# Nanobody interface with human CPXM1

The target was human probable carboxypeptidase X1 (CPXM1), or the portion of it given here.

Target sequence: TGCPPLGLESLRVSDSRLEASSSQSFGLGPHRGRLNIQSGLEDGDLYDGAWCAEEQDADPWFQVDAGHPTRFSGVITQGRNSVWRYDWVTSYKVQFSNDSRTWWGSRNHSSGMDAVFPANSDPETPVLNLLPEPQVARFIRLLPQTWLQGGAPCLRAEILAC

The binder was a 120-residue nanobody (VHH).

Starting sequence: EVQLLESGGGEVQPGGSLRLSCAASGFTFSDFAISWYRQAPGKQREWVSRIYFGGRTKYAESVKGRFTISRDNAKNTLYLQMSSLRAEDTAVYYCAREDWPRGYDYFDYWGQGTLVTVKP

Backbone model:
């Protein structure tokens, strides 16, 4: 009865369909922003279990190209899986696009303002947010609004679509 | 402001012991991995030991079994208990905050170091 995952966790959505506003490094790039992805365990592993924007990125975003018009219904997020440090997004907004140039937001019907979704408070516990209304679009962005104090916007995600 | 301040160095005879401390301030100490490094005169800096935020520890082969890293998150302090010291352990010892997925040899912050001298 629920909408199935788009396929970030399962790799059905390829790395080429994931983009971000910035990344701290290749090993913290958008290809690492997949639900349940895990850190490296050896000292020589220069990757971790999350996408992390640069600390100075004033407008961080994580983008998924579904490749075709898709009815997006929800978002699942996790924090950074890491042996090095804690980082996680604590709230985000969601935007949609058909051409990756013109964007519209998920709206909170009660306030008439862009919806702000509560996100994570630890590195591993997944948090589900259903969109107030499902949206048909090709692209979806998560836009971190707040994150762990003293840290950076870091997340792993899965998208629900019907 | 992030600060790391090492102390506890000194002169010791071979086979002796010392305990080094690294006092941290300006950040949430318990959220980070912290390492000890050392640099002997004329040599490159080398990694000695690391403690991850979850408590797992790791040691360079040359010190395994002789050195013990620990942390006291309530006091924001990192420790290195050194025993069975040898002449080759003579170096300036540094603590450092690390996040290696950000890049090779990425070091956020370093202390000024504390000198350990093991007399021949």
């Amino acid at each position: 009865t629920g909408c199935p995952p788009l396929g970030l966790e399962s790799l059905r959505v390829s790395d080429s369909r994931l983009e971000a506003s910035s990344s701290q490094s290749f090993g913290l790039g958008p290809h690492r922003g997949r639900l349940n992805i895990q850190s490296g365990l050896e000292d020589g592993d220069l990757y971790d279990g999350a996408w992390c924007a640069e600390e100075q990125d004033a407008d961080p975003w994580f983008q998924v190209d579904a490749g075709h018009p898709t009815r997006f219904s929800g978002v699942i997020t996790q924090g950074r899986n890491s042996v090095w440090r804690y980082d996680w997004v604590t709230s985000y907004k969601v935007q949609f696009s058909n051409d990756s140039r013109t964007w519209w937001g998920s709206r909170n019907h009660s306030s008439g303002m862009d919806a702000v979704f509560p996100a994570n408070s630890d590195p591993e516990t997944p948090v589900l947010n259903l969109l107030p209304e499902p949206q048909v679009a090709r692209f979806i962005r998560l836009l971190p609004q707040t994150w762990l104090q003293g840290g950076a916007p870091c997340l792993r995600a899965e998208i629900l679509a019907c | 402001e992030v600060q790391l301040l090492e102390s506890g160095g000194g002169e010791v005879q071979p086979g002796g012991s010392l305990r080094l401390s690294c006092a941290a301030s300006g950040f949430t100490f318990s959220d980070f991995a912290i390492s000890w490094y050392r640099q002997a005169p004329g040599k490159q800096r080398e990694w000695v030991s690391r403690i991850y935020f979850g408590g797992r520890t790791k040691y360079a082969e040359s010190v395994k079994g002789r050195f013990t890293i620990s942390r006291d998150n309530a006091k924001n302090t990192l420790y290195l208990q050194m025993s069975s010291l040898r002449a080759e352990d003579t170096a300036v010892y540094y603590c450092a905050r690390e996040d290696w997925p950000r890049g090779y040899d990425y070091f956020d912050y370093w202390g000024q170091g504390t000198l350990v001298t093991v007399k021949p």

The site on the target consisted of loops: Q24, S25 and L28, an acidic stretch from L41 to D48, a stretch rich in aromatic and basic residues from R80 to W88, and L148. Numbering runs sequentially along each chain and follows no antibody scheme.

Nothing was measured in a lab: every structure and every effect came from computation. Each mutant was made from, and compared with, the parent sequence, meaning the best design up to that point.

## CDR3 position 99 and CDR2 position 53

Mutant D99->E was flagged as down in predicted affinity. The edit kept a negative charge in the binder's CDR3 and lengthened the side chain by one methylene. Neither the starting design nor the mutant could be placed reliably on the target, so no contacts explained the drop. D99 stayed.

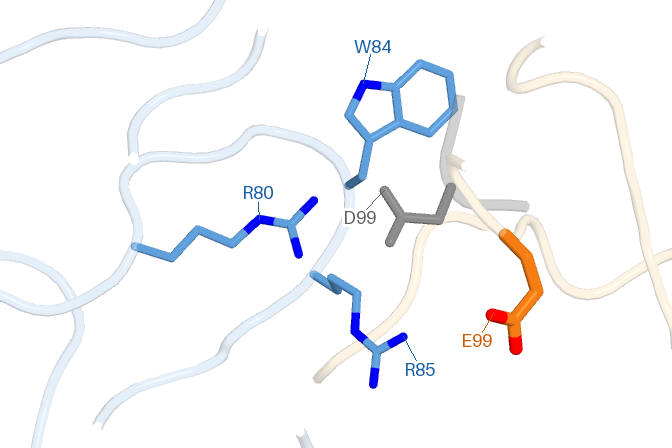
Close-up of D99->E, with the old side chain in gray, the new one in orange, and target residues R80, W84 and R85 in blue. Each close-up shows one of several predicted models, with close polar atoms joined by dashes; the discussion ignores those that don't recur across predictions.

In the F53->T mutant, the binder's predicted hold on the target was far stronger. A well-defined complex appeared, with T53 hydrogen bonding to the backbone of target S82 and V83. It also formed a main-chain hydrogen bond with V83 and rested against V83, W84 and Y86. Threonine is small and carries a hydroxyl, which probably let CDR2 approach a stretch of backbone where phenylalanine was too bulky. T53 was carried forward.

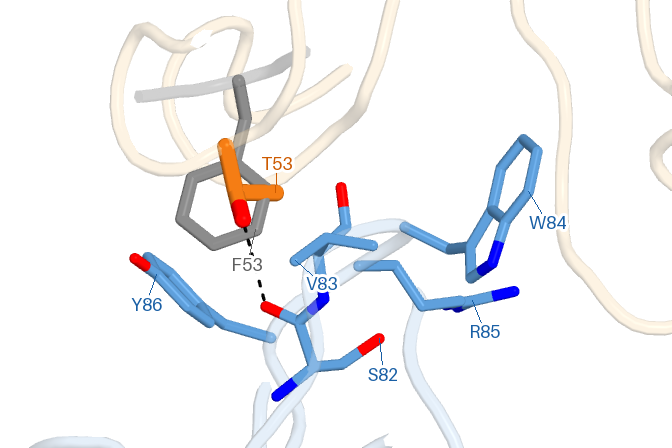
Close-up of F53->T with target residues S82, V83, W84, R85 and Y86.

## Around target W84 and R85

F32->D appeared to impair modelled binding severely. In the parent sequence, this CDR1 ring lay against target R85, whereas the mutant had no dependable binding position. An aspartate might seem a natural partner for arginine, but the result suggested that the broad face of a ring suited this spot better than an opposite charge on a short side chain.

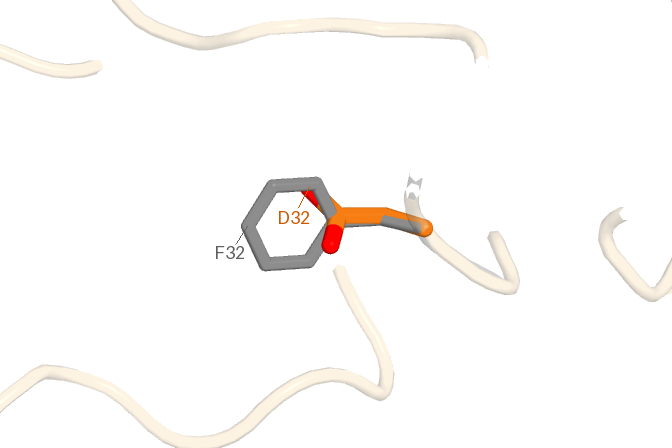
Close-up of F32->D, with the old binder laid onto the new pose and no target residues drawn.

E98->W, set against the parent sequence, gave weaker predicted binding. The CDR3 glutamate had only grazed target W84. The tryptophan leaned on target D43 instead, and binder Y52 also gained packing against D43, while binder R50 lost its contact with W84. The large indole may have disturbed the way neighbouring side chains fitted around W84.

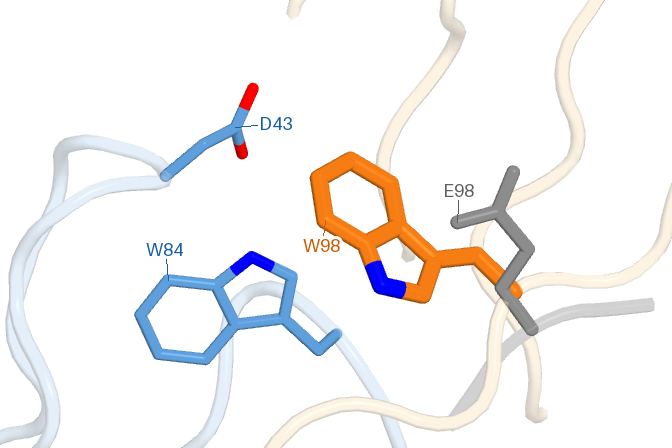
Close-up of E98->W with target residues D43 and W84.

According to the prediction, E98->F probably made the binder worse at holding the target. The phenyl ring did settle against target W84. Binder T53 also gained a backbone hydrogen bond to target Y86, and binder R102 reached target S25 and L46. These added contacts did not explain the likely decline, and the edit was left out.

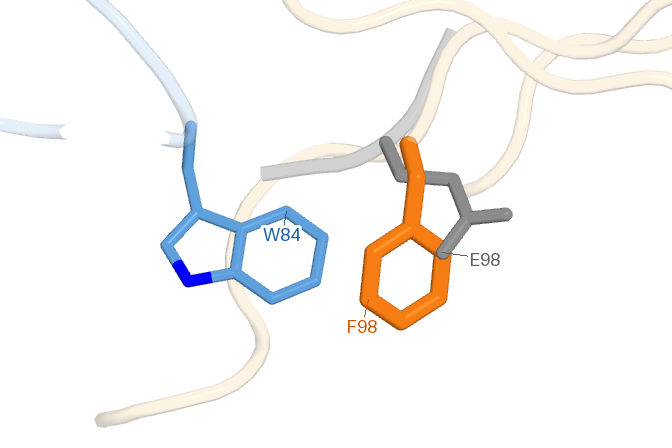
Close-up of E98->F with target residue W84.

The next mutant carried Y52->W in CDR2. Predicted binding was greatly diminished. The tyrosine had done two jobs, hydrogen bonding to target D43 and packing against V83 and W84, and with tryptophan the complex was no longer modelled with confidence. Tryptophan is larger and lacks the phenolic hydroxyl, so either crowding or the loss of that hydrogen bond could have been responsible.

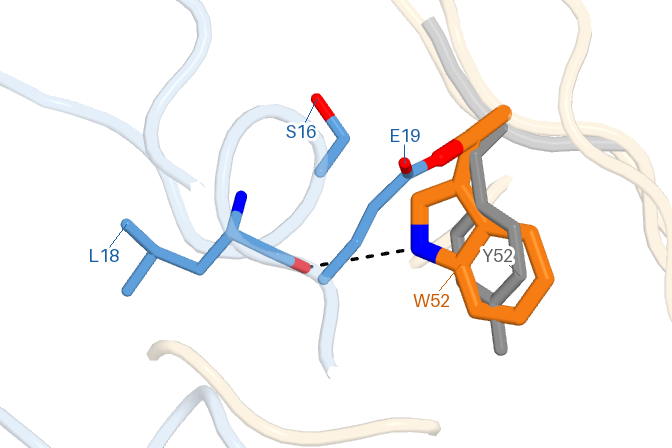
Close-up of Y52->W, with the old binder laid onto the new pose and target residues S16, L18 and E19 drawn.

Mutant E98->H registered a rise in predicted affinity. Histidine packed against target W84, which the glutamate had hardly reached. Phenylalanine had made the same contact without benefit, so touching W84, or simply removing the charge, was not a sufficient explanation. The smaller, more polar imidazole may have fitted this position better than either larger ring. H98 joined T53 in the parent sequence.

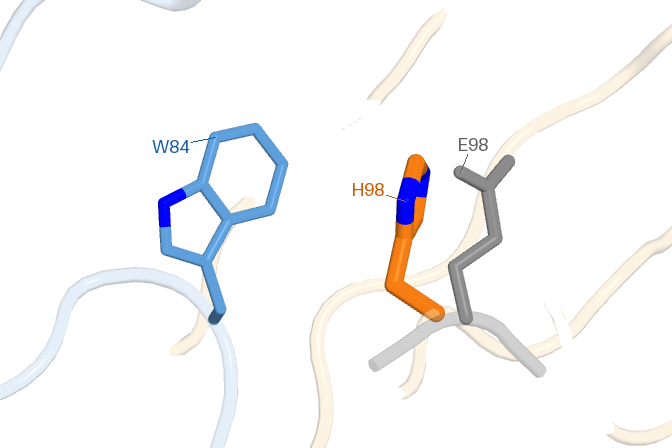
Close-up of E98->H with target residue W84.

In the A33->V mutant, the computed hold on the target was far weaker. A33, in CDR1, had shared a main-chain hydrogen bond with target W84 while sitting against that residue. With valine, no reliable arrangement of the two proteins emerged. Backbone pairing brings chains close together, and there was probably little room for two extra methyl groups.

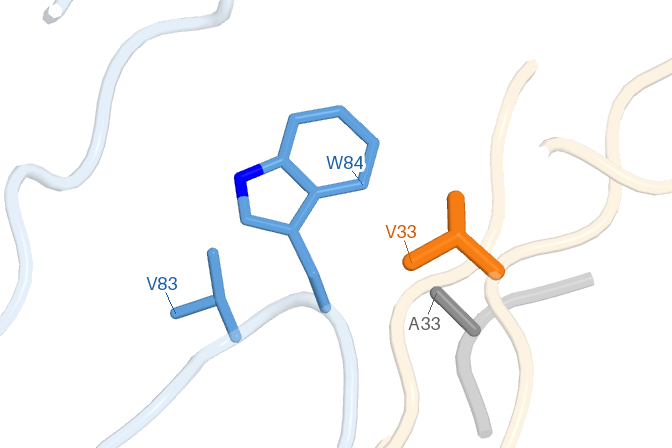
Close-up of A33->V with target residues V83 and W84.

A33->I appeared to damage predicted binding badly as well. The alanine's hydrogen bond and packing with target W84 again gave way to an uncertain placement. Isoleucine and valine both branch next to the backbone, so the two results were consistent with a tight space in which added hydrophobic surface could not be used. A33 stayed.

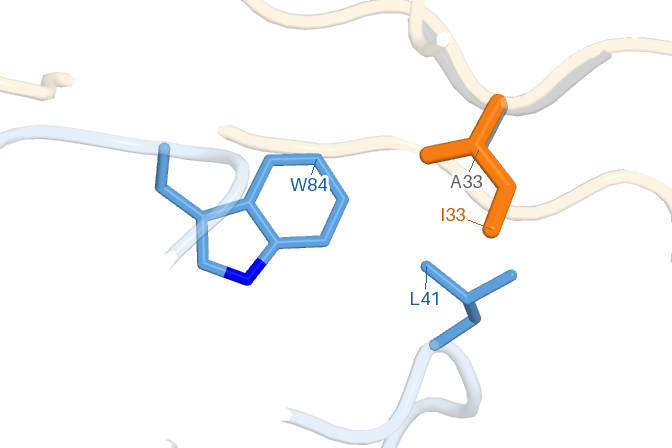
Close-up of A33->I, with the old binder laid onto the new pose and target residues L41 and W84 drawn.

## CDR3 position 100 and the CDR1 and CDR2 contacts

F32->K together with W100->F, compared with the parent sequence, gave far weaker predicted binding. K32 still lay against target R85, but now put a positive charge beside it. W100 had covered target L28, L46, Y47, D48 and W84, while the smaller F100 touched S25, L28 and D48. Binder H98 also lost its contact with W84.

Elsewhere, binder K58 gained a salt bridge to target E42, binder R102 gained a hydrogen bond to the backbone of target D45, and binder D99 came near the like charge of target E55. Repulsion and poorer coverage of W84 were plausible causes of the loss, but it could not be assigned to either edit alone.

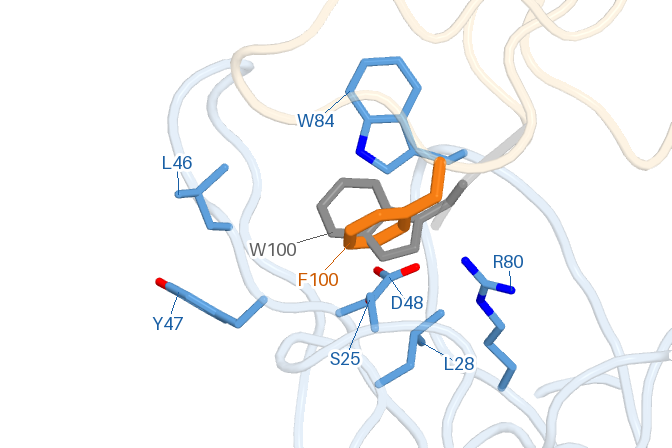
Close-up of W100->F with target residues S25, L28, L46, Y47, D48, R80 and W84.

According to the prediction, R56->L with W100->F made the binder worse at holding the target. R56, in CDR2, had hydrogen bonded to the backbone of target L41. A leucine side chain cannot do that, and L56 only brushed the residue. F100 kept contact with target L28, D48 and W84 but gave up L46 and Y47.

New hydrogen bonds ran from the binder's T53 backbone to target Y86 and from binder K58 to the L41 backbone, and binder P101 met target L28. These gains apparently did not compensate. The effects of the two edits could not be separated, and neither was kept.

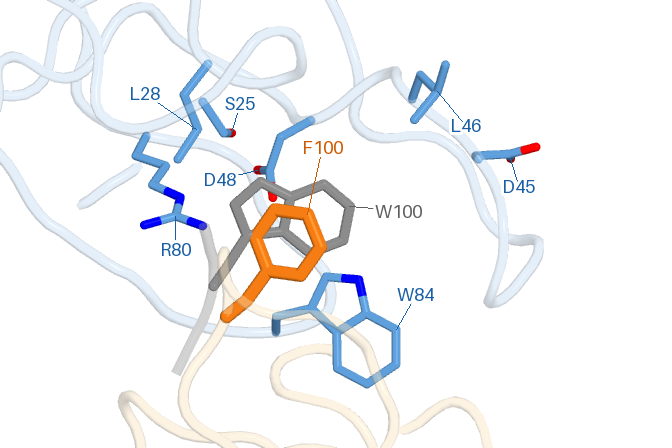
Close-up of W100->F with target residues S25, L28, D45, L46, D48, R80 and W84.

## Around target Y86

T53->M was examined next. Modelled binding fell sharply. The threonine had hydrogen bonded to the backbone of target S82 and V83 while tucked against V83, W84 and Y86, and the methionine mutant had no convincing position on the target. Methionine is longer and has no hydroxyl, so it probably shared the drawbacks of the original phenylalanine.

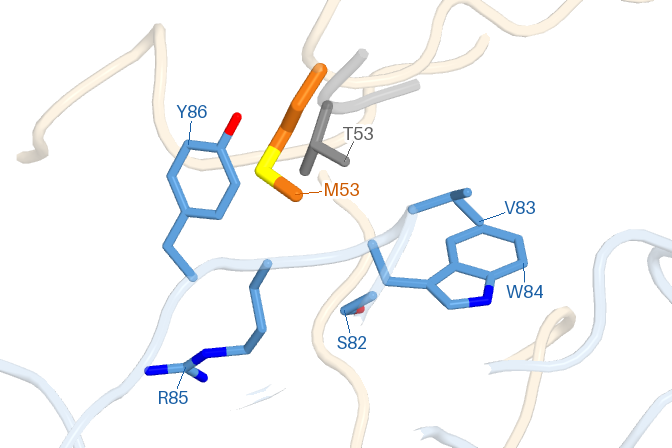
Close-up of T53->M with target residues S82, V83, W84, R85 and Y86.

The mutant combining D31->Y and W100->Y came out higher in predicted affinity. In CDR1, Y31 preserved the aspartate's main-chain hydrogen bond and packing with target Y86, and extended to W88 and L148. Y100 retained target D48 and W84 but let go of L28, L46 and Y47, while binder P101 picked up L28.

The larger nonpolar contact at position 31 may have outweighed the smaller footprint at position 100, although Y100 could have helped in its own right. Both edits entered the parent sequence.

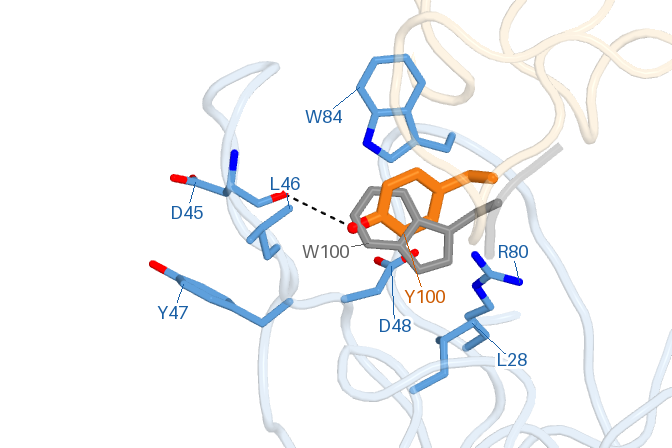
Close-up of W100->Y with target residues L28, D45, L46, Y47, D48, R80 and W84.

In the Y31->I mutant, the predicted hold on the target was probably weaker. Isoleucine kept the main-chain hydrogen bond and packing with target Y86 but fell short of W88 and L148. Binder P101 lost contact with target Q24 and L28, while binder T53 gained a hydrogen bond to Y86. This tentatively suggested that the reach of the tyrosine ring mattered more than hydrophobicity alone. Y31 stayed.

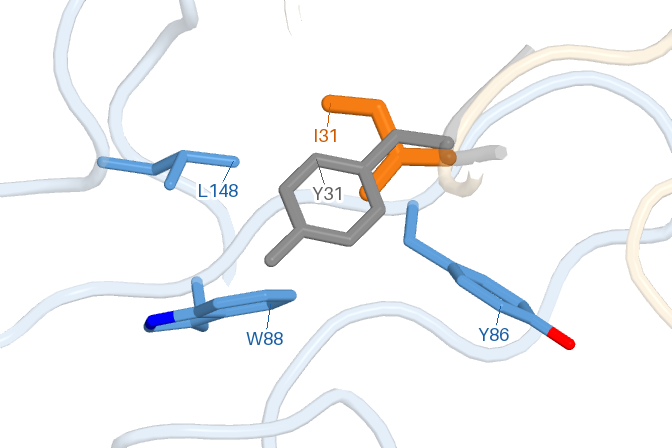
Close-up of Y31->I with target residues Y86, W88 and L148.

T53->W appeared to impair computed binding greatly. In the parent sequence, T53 sat against target V83, W84, R85 and Y86 and hydrogen bonded to the S82 and V83 backbone. With tryptophan, the binder could not be positioned with confidence. As with phenylalanine and methionine, the likely problem was a large side chain in a space suited to a small polar one.

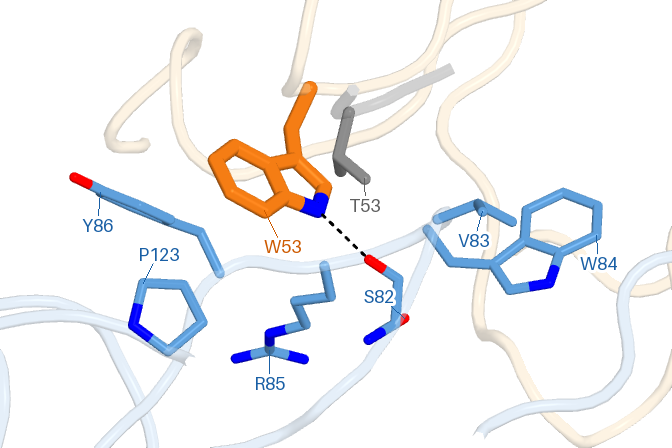
Close-up of T53->W with target residues S82, V83, W84, R85, Y86 and P123.

## The whole interface

The best design carried D31->Y, F53->T, E98->H and W100->Y. Its interface was modelled with confidence, and its predicted binding was far better than that of the starting design.

Final sequence: EVQLLESGGGEVQPGGSLRLSCAASGFTFSYFAISWYRQAPGKQREWVSRIYTGGRTKYAESVKGRFTISRDNAKNTLYLQMSSLRAEDTAVYYCARHDYPRGYDYFDYWGQGTLVTVKP

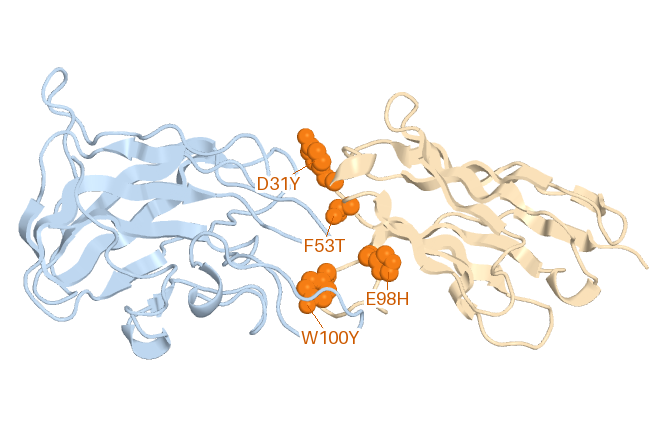
The whole final complex, with the target in pale blue, the binder in pale orange, and side chains that differ from the start as orange spheres.

The predictions favored a binder that paired with the backbone of the target's S82 to Y86 loop and surrounded W84. Binder positions 31, 33 and 53 supplied the main-chain hydrogen bonds, and A33, R50, Y52, T53, H98, Y100 and Y104 all packed against W84. On the acidic loop, target D43 took salt bridges from binder R50 and K58 and a hydrogen bond from Y52, while binder R56 bonded to the backbone of target L41.

Close to the target backbone, the favored side chains were small: alanine at 33 and threonine at 53. Around them, the predictions preferred particular rings, namely phenylalanine at 32, tyrosine at 52, histidine at 98 and, tested as a pair, tyrosines at 31 and 100. They most clearly disfavored bulk at 33 or 53, aspartate at 32 and tryptophan at 52. Tryptophan at 98, and probably phenylalanine there, were also choices to avoid, while lysine at 32, leucine at 56 and phenylalanine at 100 were suspect only on the evidence of paired edits.